The surface this binder covers on its target, a bacterial YqcC-like domain-containing protein, is built from helices and the loops beside them. It mixes aromatic and aliphatic side chains with arginines and acidic residues. The binder is a helical miniprotein of 63 residues. All structures and binding effects described here are predicted by computation, and none has been measured in a laboratory.

Target sequence: MGWFDALRRPRAEDPRAALVAPIEQALRALGWVDGEVGPPRAVTSAFGSDDGMPFEQWLAQVFLPRLHEARADGQWPPRSDVAVAAYRNLDGQPGVESLLRLLAQLDERINQGIHAGRG

Starting binder sequence: SRAQEDEVRAGLDWSEAEAEDHGLGSPRRRREVRREIMRLRRAGEGPKSASEATALYEELIRQ

The predicted pose of the binder on its target:
């Protein structure tokens, strides 16, 4: 954990880590974590998230476990643009508003460099 | 498309984090893999989704 950084910022309240459980809850409420999303669709679109794993499935099966790892060891990417991708790929899906807000908050906290004292 | 580009970047951001977490590659090597993937995209040959970007990053970082 980043305990040695305590002199420069509070480490006990990592704002990025605080978002992991709410994001997991939002993904579970949408039914994407426990397999309600079907298998990856065969490519029927020339573009976008239908190539292999749909974006919803990537969020639940790849992204979420990596959030848990980042929370556990304190190693976050220096940049994250998941919310922008979500806004474009989930446009029109019902019930994603809270997920989109949470993803935007996470990206903001990662991209603003929590270590700079504003986040 | 812009939607594809956004997905690919998201996949690469979190693939770099995963690689660092598991000790795969040096920081310089991880940047080189990202650059190579983006070069492939400019040539029309690269990944088109977060999942494809993730898979390709994992393949290249292990070479």

The binder meets the target with two helices. Helix 1 runs from the target's Arg88 and Asn89, past Val82, to Pro77 and Arg66, while helix 3 lies against the target's Met53, Phe55 and Trp58. Each candidate makes one substitution in the parent sequence, meaning the best binder so far, and is compared with it. A substitution is carried forward only if it improves the prediction.

Variant Arg2Phe has a predicted affinity about matching that of the parent sequence. Arg2, at the start of binder helix 1, rests against the target's Arg88, bringing two positive charges together. Phenylalanine removes that pairing but only grazes Arg88, so relief from repulsion may be offset by lost packing.

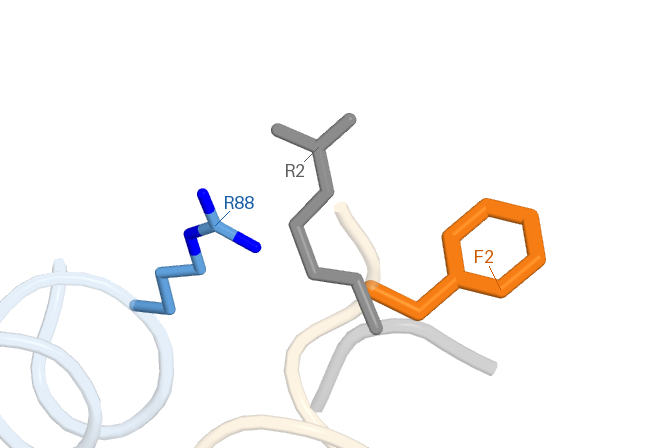
Arg2Phe beside target Arg88, with the old side chain in gray, the new one in orange and the target in blue. Here and below, any dashes link polar atoms that lie close in one sampled model; the text goes by what most predictions agree on, which may be fewer bonds.

The predicted binding verdict on Glu52Asn is much worse. Glu52, in binder helix 3, sits near the target's Asp51, so a neutral amide might seem a way to ease repulsion. Yet the variant has no reliable placement on the target. The contacts do not explain this loss.

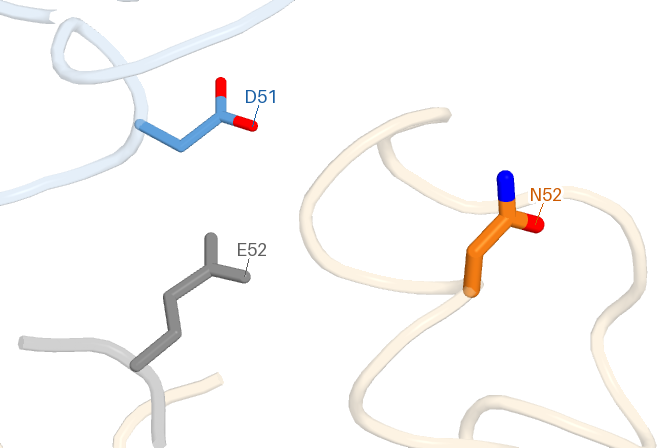
Glu52Asn laid onto the parent's pose, near target Asp51.

If Ser49Asp is tested, it is expected to come out about level with the parent sequence. Ser49 lies in the binder loop just before helix 3 and makes no lasting contact with the target. Aspartate only brushes the target's Gly52 and Met53, apparently too lightly to matter.

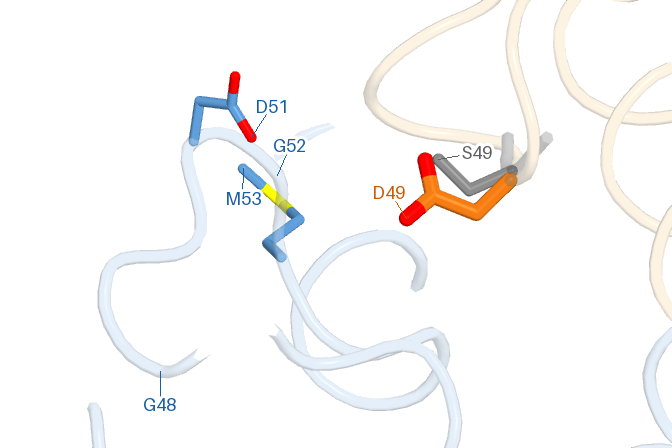
Ser49Asp with target Gly48, Asp51, Gly52 and Met53.

With Asp6Trp on the binder, computed affinity falls far below that of the parent sequence. Asp6 in helix 1 lies against the target's Val84 and Ala85 and forms a salt bridge with its Arg88. With tryptophan, no dependable complex emerges. The substitution removes a complementary charge and adds a large ring system, and either could be responsible.

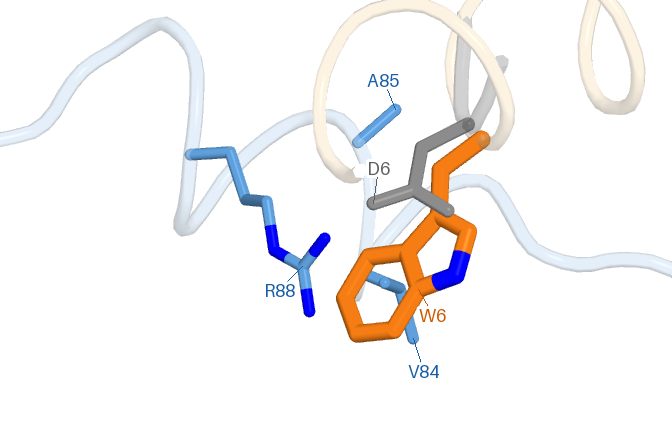
Asp6Trp overlaid on the parent's pose, with target Val84, Ala85 and Arg88.

For Glu7Asp, the verdict is that predicted binding holds about steady. Glu7 in binder helix 1 leans on the target's Phe55 and Asn89. Aspartate, one methylene shorter, gives up that packing and hydrogen bonds to Asn89 instead. The negative charge remains, and the exchange of contacts appears roughly even.

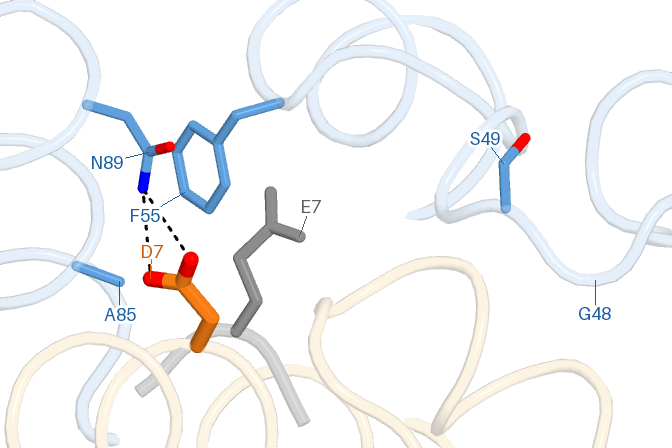
Glu7Asp with target Phe55, Ala85 and Asn89.

Put to the test, Ser51Met is predicted to come out ahead of the parent sequence. Ser51 in binder helix 3 touches the target's Met53 and hydrogen bonds to its backbone. Methionine instead settles against the target's Gln57, Trp58 and Val62. Elsewhere, binder Trp14 gains contact with target Trp58, and binder Ala3 gains a backbone hydrogen bond to target Asn89. Covering this largely nonpolar patch with a long, flexible side chain is probably worth more than serine's hydrogen bond, for which water competes. Met51 joins the parent sequence.

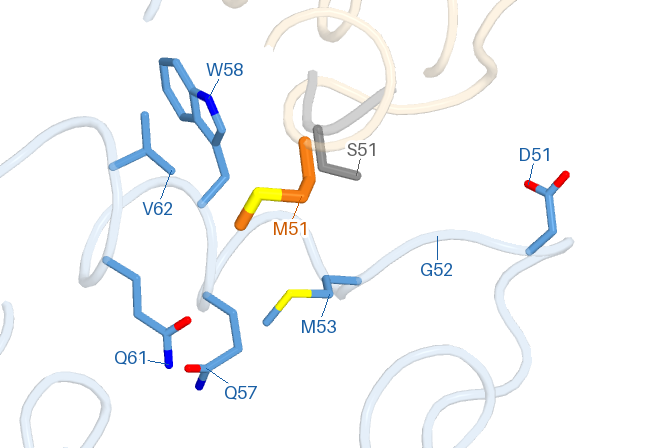
Ser51Met with target Met53, Gln57, Trp58 and Val62.

Variant Ala10Trp shows sharply lower predicted affinity than the new parent sequence. Ala10 in binder helix 1 sets its methyl group against the target's Val82, and the tryptophan variant cannot be placed with confidence. An interface alanine often marks a spot where two proteins approach closely, so the likely problem is a lack of room for the ring.

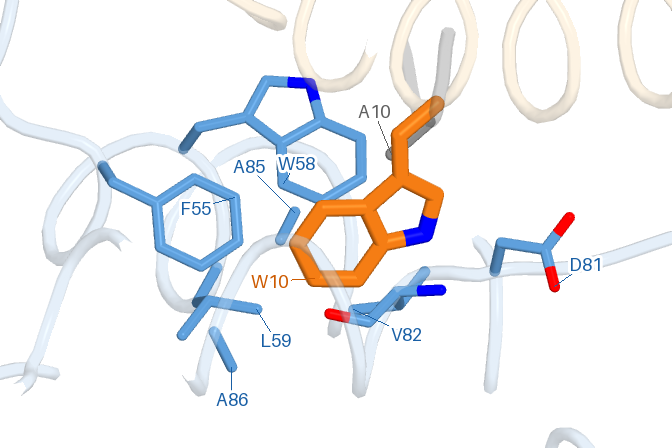
Ala10Trp laid onto the parent's pose, among target Phe55, Trp58, Val82 and Ala85.

The computed verdict on Trp14Asp is greatly worsened binding. Trp14 in helix 1 is the binder's most widely connected interface residue. It nestles among the target's Trp58, Phe63, Arg66, Leu67, Trp76, Pro77, Ser80, Val82 and Ile110, with a hydrogen bond to Ser80 and a backbone hydrogen bond to Arg66. Aspartate leaves the binder without a convincing bound position. A short, charged side chain presumably leaves this mostly hydrophobic pocket unfilled, and it is costly to take out of water.

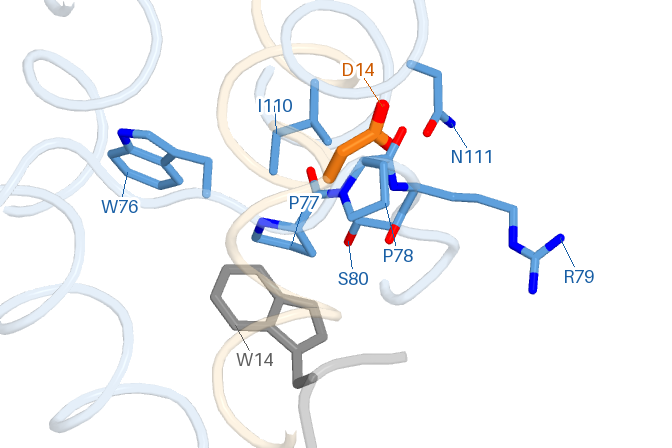
Trp14Asp superimposed on the parent's pose, with target Trp76, Pro77, Ser80 and Ile110.

If Ala50Leu is tested, it is expected to fall far behind the parent sequence. Ala50, at the start of binder helix 3, touches the target's Trp58. Leucine does too, but the binder shifts. Binder Arg2 leaves target Arg88, and binder Ala3 loses its hydrogen bond to target Asn89. Meanwhile, binder Glu7 meets target Ala85 and hydrogen bonds to Asn89, and binder Ala10 meets target Asp81. The larger side chain seems to act as a wedge, forcing a poorer fit that these new contacts do not repay.

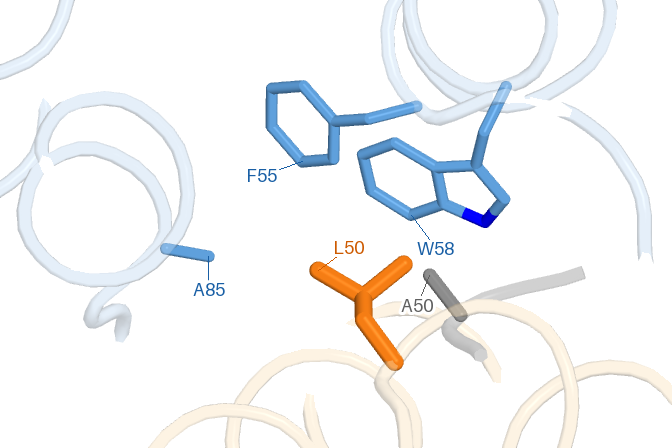
Ala50Leu with target Phe55, Trp58 and Ala85.

With Arg9Pro on the binder, modelled affinity drops steeply from that of the parent sequence. Arg9 forms a salt bridge with the target's Asp81, whereas the proline variant yields no trustworthy complex. Proline removes the charge and also lacks the backbone amide hydrogen that a helix relies on. In the middle of helix 1, it may distort the segment carrying binder Asp6, Ala10 and Trp14, so this candidate cannot tell us what the salt bridge alone is worth.

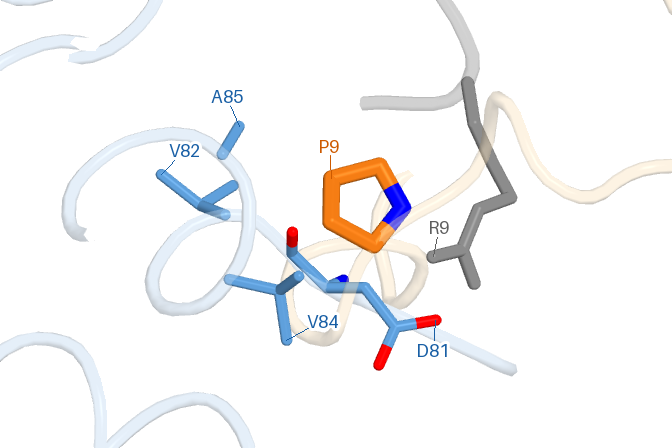
Arg9Pro laid onto the parent's pose, with target Asp81, Val82, Val84 and Ala85.

For Met51Ala, the predicted binding verdict is much worse. Alanine loses methionine's contacts with the target's Gln57, Trp58 and Val62 and touches its Met53 instead, as serine does. Binder Trp14 also loses contact with target Trp58. Both short side chains thus fare worse than methionine, supporting the idea that this helix 3 position needs reach as well as nonpolar character.

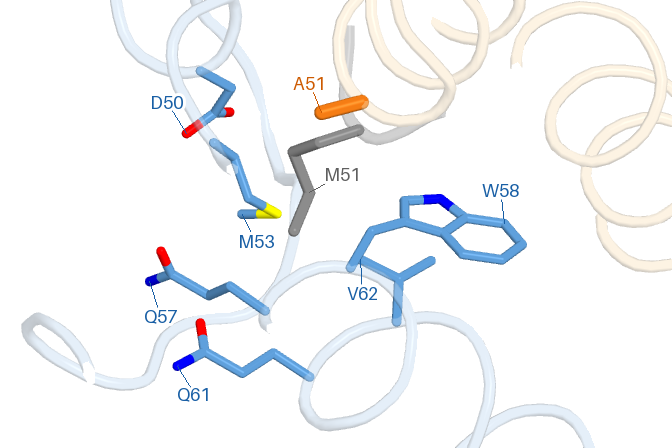
Met51Ala with target Met53, Gln57, Trp58 and Val62.

In a test, Glu52Lys is predicted to trail the parent sequence by a wide margin. In this parent, binder Glu52 has no persistent target contact, yet lysine leaves the bound arrangement uncertain. Again the contacts offer no explanation. Asparagine and lysine both remove a negative charge from the first turn of helix 3, where acidic residues tend to stabilize a helix, so the glutamate may support the binder's own fold.

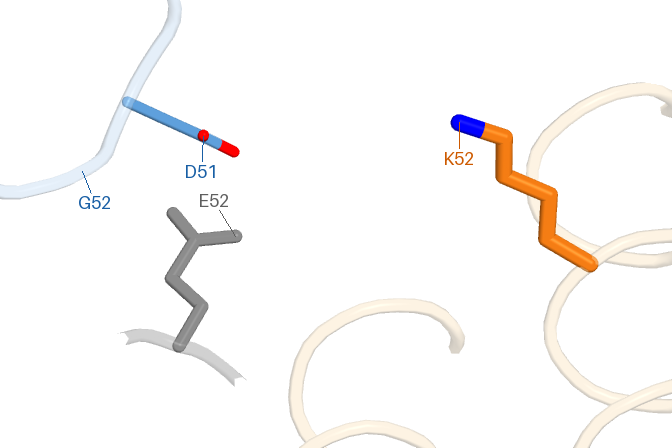
Glu52Lys overlaid on the parent's pose, near target Asp51 and Gly52.

Variant Ala3Tyr roughly matches the parent sequence in computed affinity. Early in binder helix 1, Ala3 makes a backbone hydrogen bond to the target's Asn89, while tyrosine lies against the target's Arg88 instead. Binder Asp13 also gains contact with target Ser80 and a hydrogen bond to the backbone of target Asp81. This end of the helix seems to have room for a ring, though the new contacts bring no clear advantage.

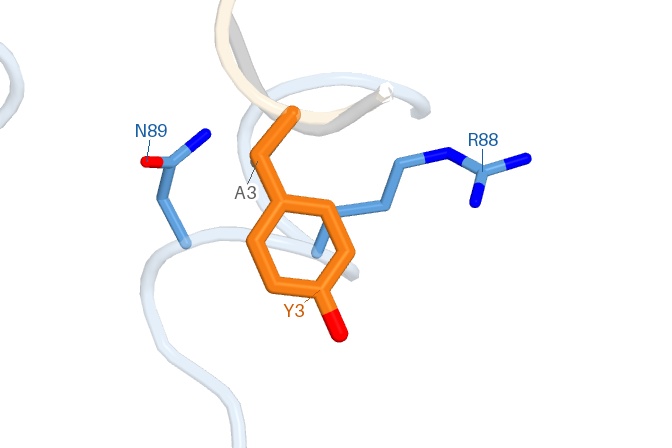
Ala3Tyr with target Arg88 and Asn89.

The verdict on Glu18Met is little change in predicted binding. Glu18 in binder helix 1 rests on the target's Arg66 and forms a salt bridge with it, but also sits near the target's Glu69. Methionine keeps the packing on Arg66 while shedding both the attraction and the repulsion, which may roughly cancel. Target Asn89 also trades its hydrogen bond with binder Ala3 for one with binder Glu7.

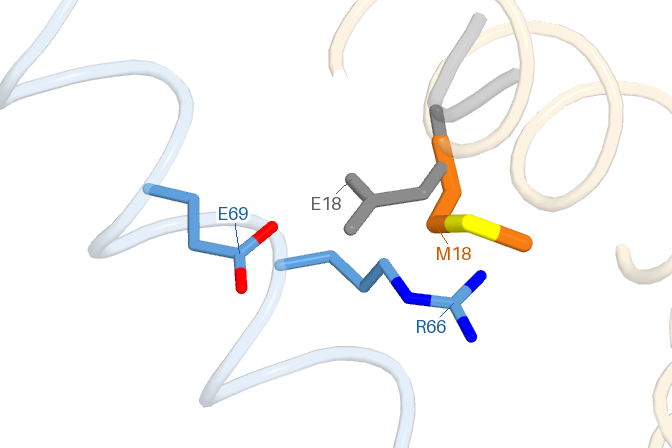
Glu18Met with target Arg66 and Glu69.

If Lys48Tyr is tested, it is expected to finish about even with the parent sequence. Neither side chain at this binder loop position holds a contact with the target. Elsewhere, target Arg66 loses its backbone hydrogen bond with binder Trp14 and its salt bridge with binder Glu58, which suggests that neither link is essential.

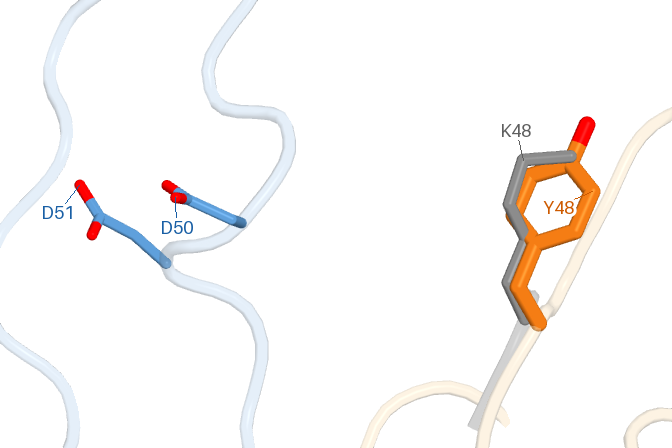
Lys48Tyr with target Asp50 and Asp51.

With Trp14Leu on the binder, predicted affinity is far lower than for the parent sequence. Leucine is hydrophobic, yet the extensive contacts with the pocket around the target's Phe63, Pro77 and Ile110 give way to a complex too uncertain to interpret. Taken with the aspartate result, this suggests that the pocket needs tryptophan's size and flat shape, and perhaps its hydrogen bond to target Ser80.

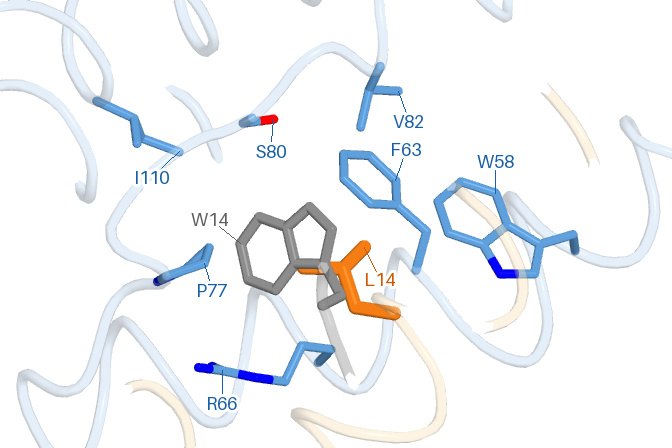
Trp14Leu laid onto the parent's pose, among target Trp58, Phe63, Arg66, Pro77, Ser80, Val82 and Ile110.

For Glu7Ala, the computed verdict is improved binding. Glutamate at this helix 1 position touches the target's Phe55 and Asn89, while alanine keeps only the contact with Phe55. No new contact accounts for the gain. Since glutamate and aspartate fare alike, one plausible reading is that a carboxylate is costly to shield from water near an aromatic ring, and a methyl group avoids that cost. Ala7 is carried forward.

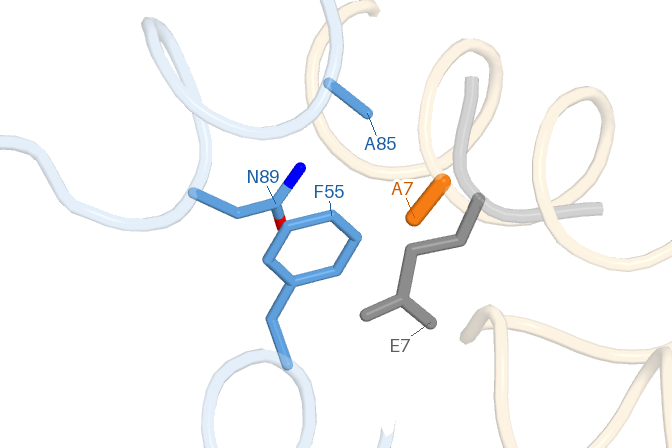
Glu7Ala with target Phe55, Ala85 and Asn89.

The best design in the series combines Ser51Met and Glu7Ala. It is predicted to bind far better than the starting design, and its interface is modelled with confidence.

Final binder sequence: SRAQEDAVRAGLDWSEAEAEDHGLGSPRRRREVRREIMRLRRAGEGPKSAMEATALYEELIRQ

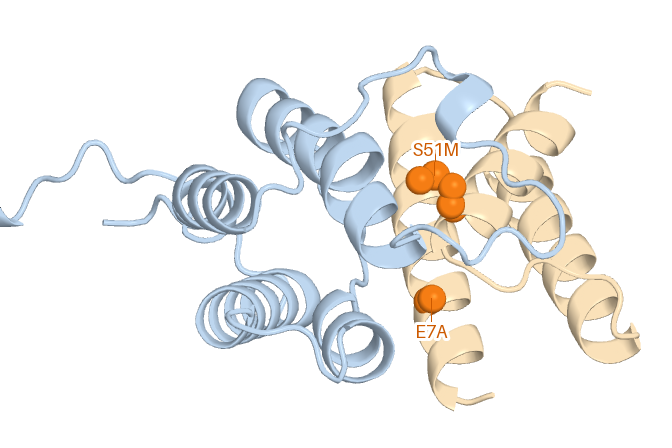
The whole final complex, with the target in pale blue, the binder in pale orange and the side chains from Glu7Ala and Ser51Met as orange spheres.

The predictions favor a binder that brings two large, mostly nonpolar side chains to this target. Tryptophan at binder position 14 fills the pocket lined by the target's Phe63, Leu67, Trp76, Pro77 and Ile110, and methionine at binder position 51 reaches the target's Gln57, Trp58 and Val62. Around them, small side chains are favored, with alanine at binder position 7 against target Phe55, at 10 against target Val82, and at 50 against target Phe55 and Trp58. The predictions also favor keeping binder Asp6, paired with target Arg88, and binder Glu52, whose role may be indirect.

Binder positions 2, 3, 18, 48 and 49 each tolerate the one substitution tried, without a clear gain. The changes the predictions warn against in the binder are added bulk at 6, 10 or 50, a smaller residue at 14 or 51, loss of the acidic side chain at 52, and proline at 9 within helix 1. An acidic residue at position 7 is a lesser liability.